Client: A methionine sits on a helix in the middle of my site. The target is a DUF2203 domain-containing protein from an Elusimicrobiota bacterium, and the binder is a nanobody, each numbered sequentially along its chain.

Target: MRYFSVKEAEALIGDLEEIFARARALRDQAEKKAQNVRALEEADTDPASAALERGQLMFLANGINECLGQVAALGAVPKGLDPALVDFPHRLDGREVYLCWSAGEKNISHYHGIEEGFGGRTPLPKKKAAS

Starting nanobody: QVQLQESGGGLVQAGGSLRLSCTYSGQTVNIYAMGWFRQAPGKERETVATILIGVDYSQYADAVKGRFTISRDNAKDTVYLEMNSLKPEDTAVYYCASLSLGPDGPTPVNWGQGTQVTVSS

This is the structural model for those sequences.
Amino acid sequence: MRYFSVKEAEALIGDLEEIFARARALRDQAEKKAQNVRALEEADTDPASAALERGQLMFLANGINECLGQVAALGAVPKGLDPALVDFPHRLDGREVYLCWSAGEKNISHYHGIEEGFGGRTPLPKKKAAS
Amino acid sequence: QVQLQESGGGLVQAGGSLRLSCTYSGQTVNIYAMGWFRQAPGKERETVATILIGVDYSQYADAVKGRFTISRDNAKDTVYLEMNSLKPEDTAVYYCASLSLGPDGPTPVNWGQGTQVTVSS
């Protein structure tokens, strides 16, 4: 498991925004295709068209998975697409936590424990001035 | 490696309902779909329902269409099987599985421990 500093995680935000923009565009296309596939399956009058459209849906779904794989290849943990959520393994005061980021956030400002989720996240402590 | 944990099985009378849950965790990046499978005594394990992780698209075995609903909550990494109008022939151990997309299409690659569903008349 790779551990990130806050600065290392922040350096990836631009790449993550691009990956998730593509993943969400693919998901939007896939949802439209899924509606069409369901309609063809319910009508059950053209099994060849249903099979073709289903194949196209599966291709789009695989594209979404490839985008999530690109996030994982950076060492981050993708947690969802809507909203787009990413966790970064991090050590805070000797304990393991996840830095968390949601698409649209300009920096990394929160963390949560390993057993907690995005909704239980806590602000990162600020650097103290020298005494 | 993906860890899967089923819950919600039990004994129910025919016509009744149950809701199964499956939480998944670990290295989930290769999960293409989630599925529920079942195995009755002396029979081979069979697909009950599958759902894509990234898209709202589900498939069902003919025997359960209209009675069972698969759904997911990606924020909780959980998939559900809502079973209604249960029949004695639905009696089986129900397994949750994660599926990856291989060269021959979606393939189960990780399995839960199973949860017993028993439907009495």

Consultant: All structures and binding outcomes here come from a prediction model, not from measurement. That methionine, Met58, initially touches the binder's Tyr32 in CDR1 and Leu52 and Tyr57 in CDR2. From CDR3, Leu101 rests on the target's Asn62.

Client: What happens with Gly54Pro and Tyr57Thr in CDR2?

Consultant: Predicted affinity falls sharply, and no reliable pose emerges. Tyr57 lay against the target's Val37, Glu41, Leu57 and Met58, hydrogen bonding to Glu41 and Arg54. Threonine is probably too short for that, though proline could also distort the loop.

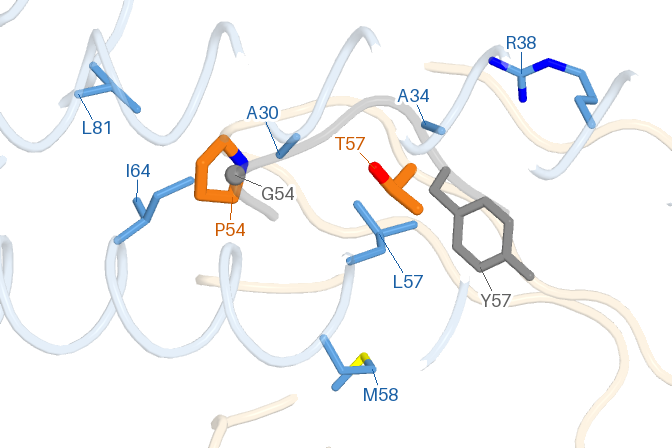
Gly54Pro and Tyr57Thr near the target's Leu57, Met58 and Ile64, with old side chains gray, new ones orange and target residues blue. Here and below, any dashes link polar atoms that lie close in one sampled model; the discussion ignores those that don't recur across predictions.

Client: And Ile31Arg in CDR1 with Val55Tyr and Asp56Pro in CDR2?

Consultant: That variant is expected to be a weaker binder, with an uncertain placement. Val55 fitted against the target's Ala30, Glu31 and Ala61, while Asp56 made backbone hydrogen bonds with Glu31 and Arg38. Tyrosine may crowd the site and proline lacks a backbone NH, but the swaps can't be separated.

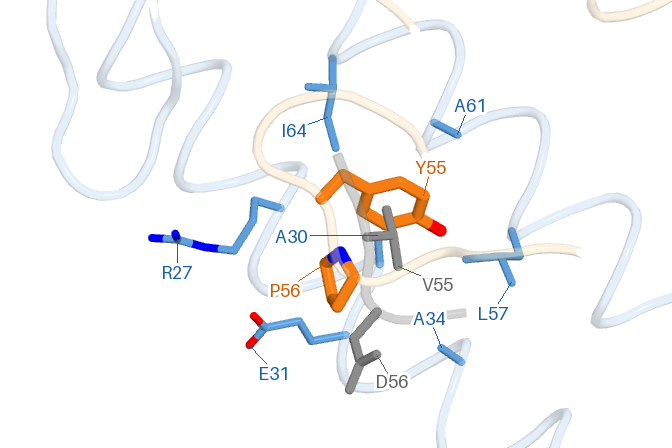
Val55Tyr and Asp56Pro beside the target's Ala30, Glu31 and Ala61.

Client: How about Asn30Gly, Ile31Thr and Tyr32Phe, all in CDR1?

Consultant: Together they are predicted to strengthen binding, making this the best design so far. Where Ile31 only grazed the target's Asn65, Thr31 forms a backbone hydrogen bond to it and meets Ala61 and Ile64. Gly30 and Phe32 touch only lightly. The loop seems to settle differently, with no single swap clearly responsible.

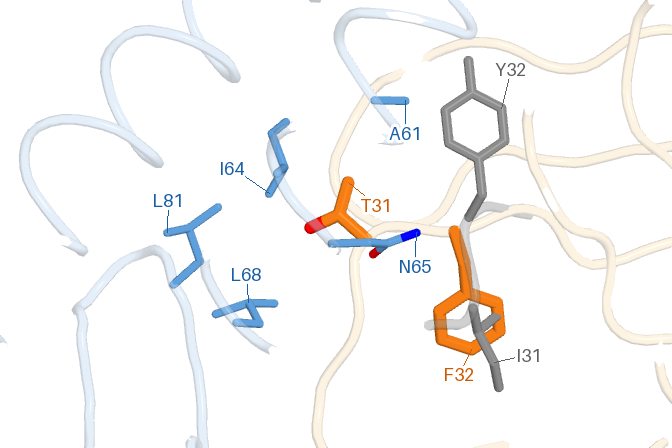
Ile31Thr and Tyr32Phe near the target's Ala61, Ile64 and Asn65.

Client: From there, what about Phe32Tyr with Tyr57Thr?

Consultant: The pair is predicted to be very harmful, leaving no dependable pose. The starting design accommodates Tyr32, so suspicion falls on losing Tyr57's broad ring and its hydrogen bond to the target's Glu41.

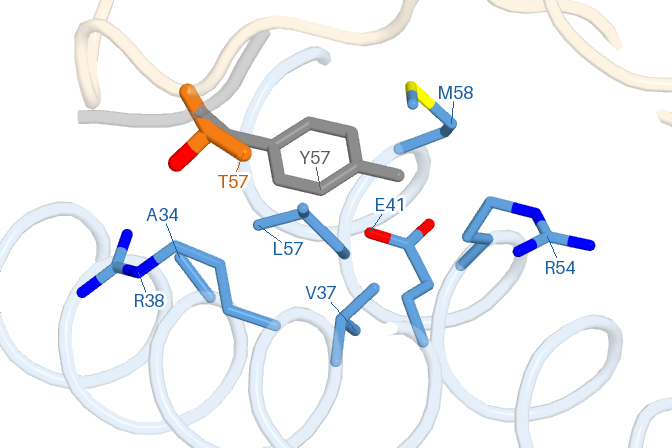
Tyr57Thr among the target's Val37, Arg38, Glu41 and Met58.

Client: And Gly30Ala alone?

Consultant: Predicted affinity holds about level, so Gly30 stays. The new methyl reaches the target's Leu68 and the binder's Phe32 nestles closer, but its Val29 and Thr31 give up contacts, perhaps cancelling the gain.

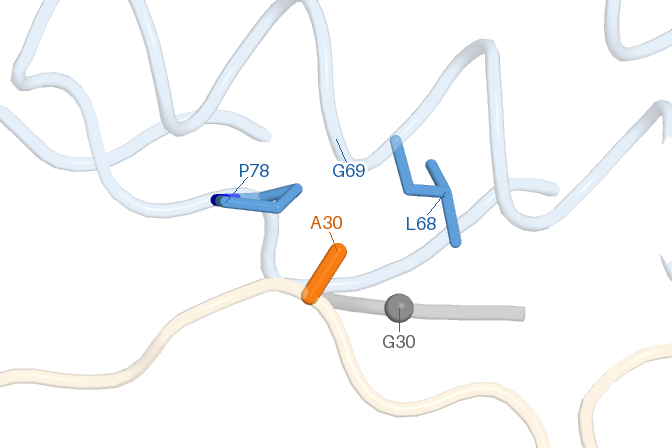
Gly30Ala near the target's Leu68, Gly69 and Pro78.

Client: What does Val55His do?

Consultant: It is predicted to weaken binding greatly, and the complex becomes uncertain. Valine sat against the target's Ala30 and Glu31, where a larger, polar ring probably fits poorly.

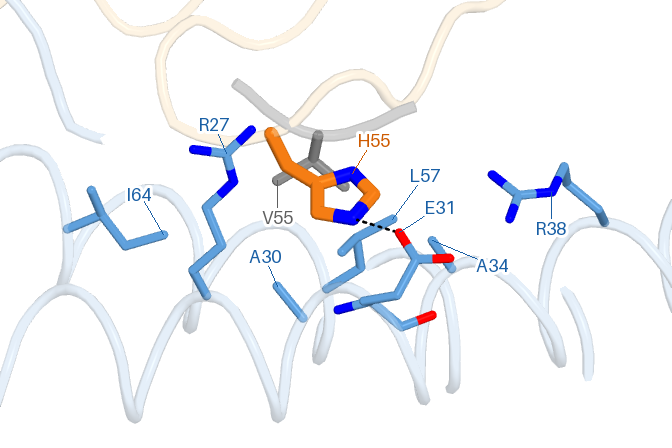
Val55His beside the target's Arg27, Ala30 and Glu31.

Client: Suppose we combine Thr31Asp, Leu52Tyr and Tyr57Phe?

Consultant: Expect a much weaker binder, without a credible pose. Phenylalanine lacks the hydroxyl for bonding to the target's Glu41, tyrosine adds bulk where Leu52 met Leu57 and Met58, and aspartate brings charge near Ala61 and Ile64. Any of these could contribute.

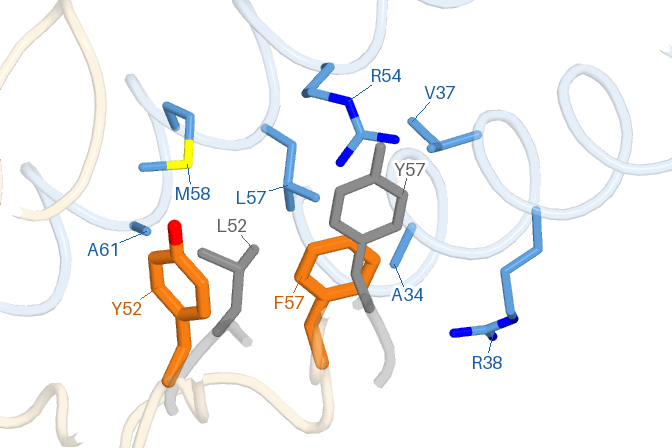
Leu52Tyr and Tyr57Phe near the target's Val37, Leu57 and Met58.

Client: And Leu52Tyr with Tyr57Arg?

Consultant: Predicted affinity again falls steeply, with no trustworthy placement. Arginine might pair with the target's Glu41, but Arg38 and Arg54 could repel it. Both swaps also disturb the cover over its Leu57 and Met58, so the cause stays open.

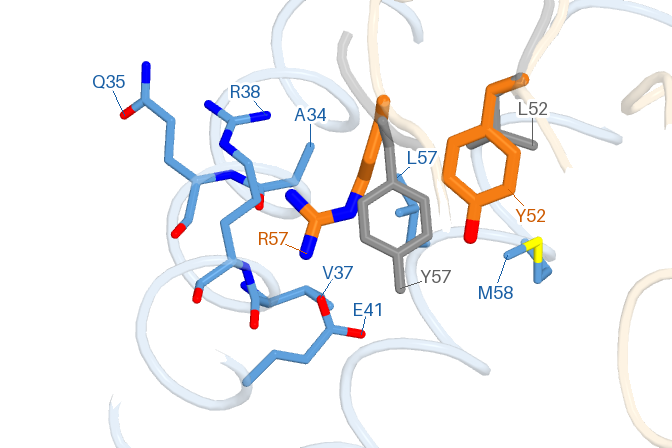
Leu52Tyr and Tyr57Arg near the target's Arg38, Glu41 and Met58.

Client: What about Gly54Tyr?

Consultant: It is predicted to strengthen binding greatly and becomes the best design so far. Glycine merely brushed the target's Arg27 and Glu31, whereas tyrosine lies on Ile64, Leu68 and Leu81. Burying that hydrophobic patch probably explains the gain. The binder's Phe32 also settles onto Met58 and Ala61.

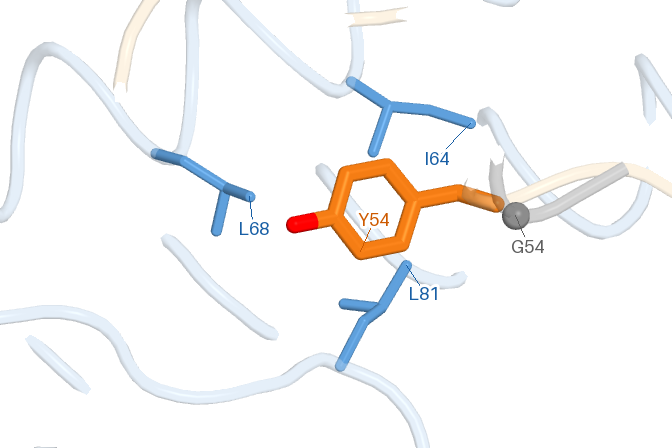
Gly54Tyr with the target's Ile64, Leu68 and Leu81.

Client: Then Tyr54Asp, with Pro106Gly in CDR3?

Consultant: This variant is expected to be a weaker binder. Aspartate still touches the target's Ile64 and Leu81 but loses Leu68, and its charge seems ill suited to those oily neighbours. Glycine also gives up Pro106's contact with the target's Met58.

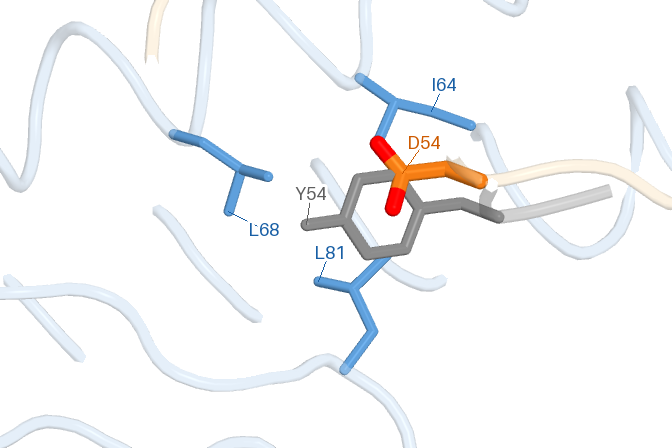
Tyr54Asp with the target's Ile64, Leu68 and Leu81.

Client: How do Tyr54Phe and Val55Leu fare?

Consultant: They are predicted to be very harmful. Phe54 shifts from the target's Ile64 toward Lys79 and Gly80, while Leu55 trades Glu31 and Ala61 for Arg27 and Ile64. The binder's Asp56 loses its backbone bond to Glu31. Leucine's extra length may displace the loop, though the missing hydroxyl could matter too.

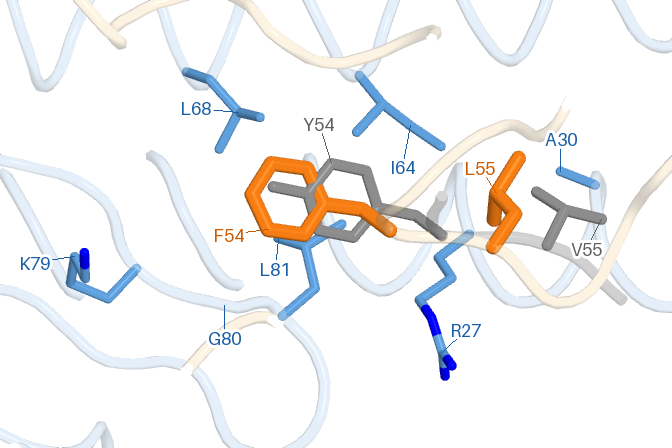
Tyr54Phe and Val55Leu near the target's Arg27, Ile64, Leu68 and Lys79.

Client: And Leu101Gln in CDR3?

Consultant: It is predicted to be harmless, but isn't carried forward. Leucine rested on the target's Met58, Phe59 and Asn62, and glutamine only skims Asn62. That packing apparently contributes little.

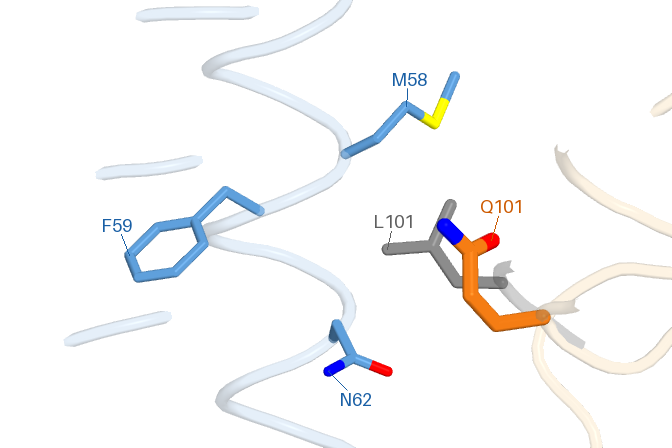
Leu101Gln near the target's Met58, Phe59 and Asn62.

Client: What about Tyr57Gln with Leu101Tyr?

Consultant: Predicted affinity drops heavily, and no convincing pose remains. Glutamine can hydrogen bond, but probably can't replace a ring spanning the target's Val37, Leu57 and Met58. The added bulk at binder position 101 may also interfere.

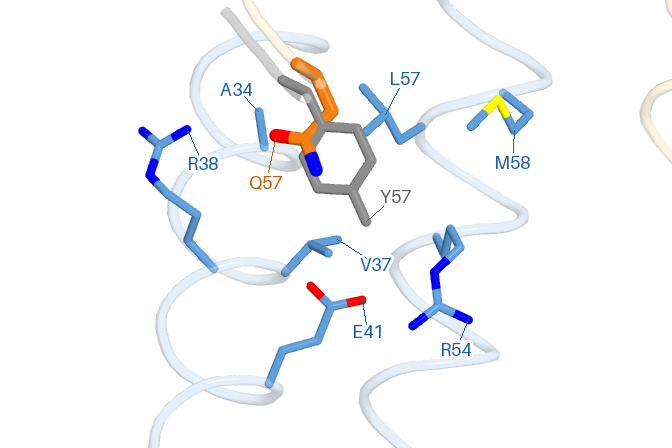
Tyr57Gln among the target's Val37, Glu41, Arg54 and Met58.

Client: And Ser100Ala, also in CDR3?

Consultant: Predicted affinity is essentially unchanged, and Ser100 stays. Neither side chain makes lasting contact with the target.

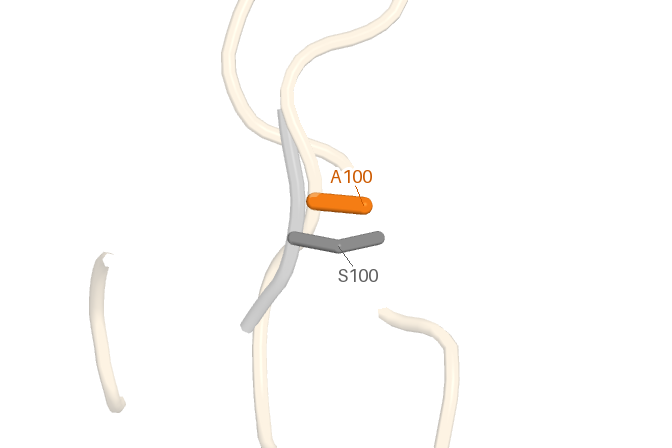
Ser100Ala, with no target residue close enough to draw.

Client: What does Val55Gly do?

Consultant: It is predicted to weaken binding greatly. Valine's packing on the target's Ala30, Glu31 and Ala61 disappears, and the binder's Asp56 loses its backbone bond to Glu31, although it gains a salt bridge with Arg38. With histidine also faring badly, this spot seems to need a compact hydrophobic filler.

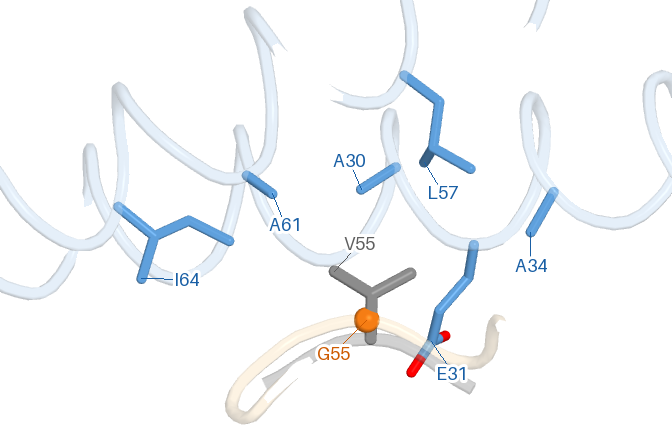
Val55Gly beside the target's Ala30, Glu31 and Ala61.

Client: How about Gly30Leu with Thr31Ile?

Consultant: The pair is predicted to be helpful, giving a new best design so far. Leu30 keeps glycine's backbone hydrogen bond to the target's Asn65 and adds packing on Leu68. Ile31 makes its own backbone bond to Asn65, which threonine was by now only grazing. Either swap may supply the gain.

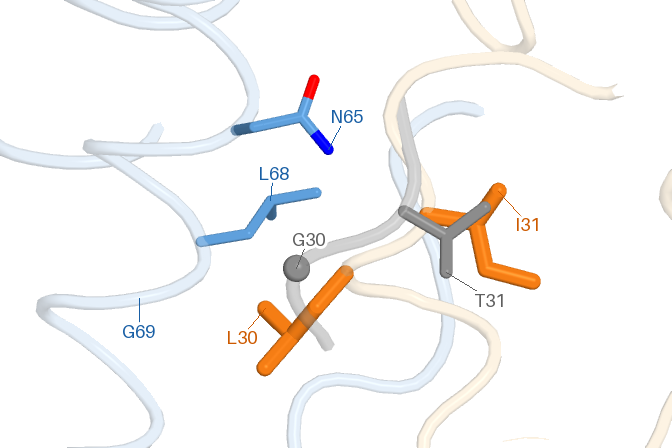
Gly30Leu and Thr31Ile near the target's Asn65, Leu68 and Gly69.

Client: And Phe32Leu?

Consultant: That is expected to be a weaker binder. Phenylalanine covered the target's Met58, Ala61, Asn62 and Asn65, but leucine keeps only Asn65, and the binder's Ile31 loses its backbone bond. The ring probably both fills this surface and braces CDR1.

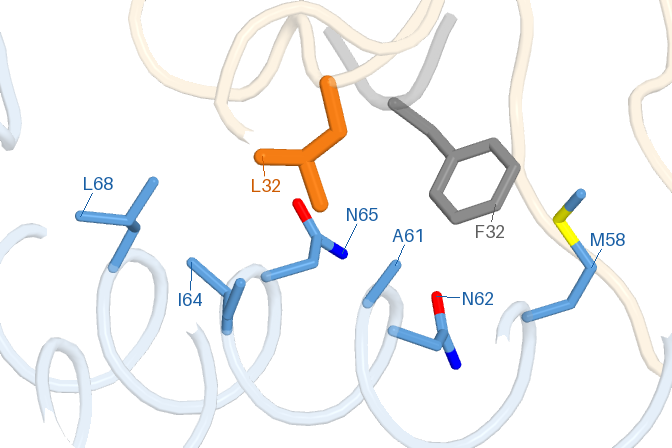
Phe32Leu near the target's Met58, Ala61, Asn62 and Asn65.

Client: Which design comes out best overall?

Consultant: The one with Asn30Leu, Tyr32Phe and Gly54Tyr relative to the start, position 31 having returned to isoleucine. It is expected to be a much stronger binder than the original, and its interface is modelled with confidence.

Its sequence: QVQLQESGGGLVQAGGSLRLSCTYSGQTVLIFAMGWFRQAPGKERETVATILIYVDYSQYADAVKGRFTISRDNAKDTVYLEMNSLKPEDTAVYYCASLSLGPDGPTPVNWGQGTQVTVSS

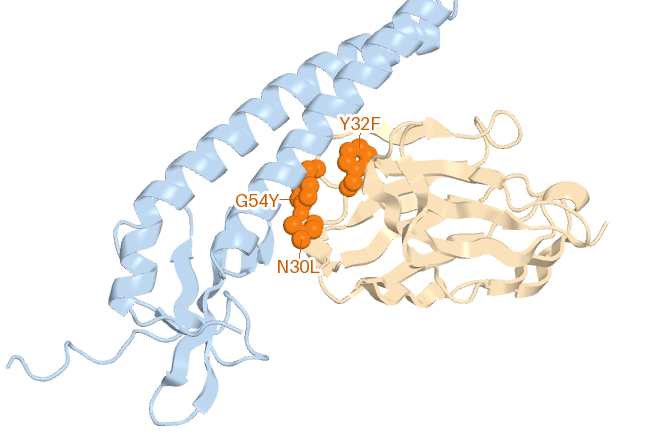
The whole final complex, with the target pale blue, the binder pale orange and side chains that differ from the start as orange spheres.

Client: So what does this target want from a binder?

Consultant: The predictions favor hydrophobic cover of its helices, led by CDR2. The binder's Tyr54 covers the target's Ile64, Leu68 and Leu81, and compact Val55 fits against Ala30, Glu31 and Ala61. Tyr57 offers both a ring and hydrogen bonds to the target's Glu41 and Arg54. Every variant replacing it fares far worse, though always alongside other swaps.

In CDR1, they favor an aromatic at 32 over the target's Met58 and Ala61, with Leu30 reaching Leu68 and the backbone at 30 and 31 bonding to Asn65. Binder positions 100 and 101 tolerate alanine and glutamine, respectively. Avoid enlarging or removing the side chain at 55 and dropping the ring at 32 or 57, and be wary of charge at 54 or extra bulk at 52.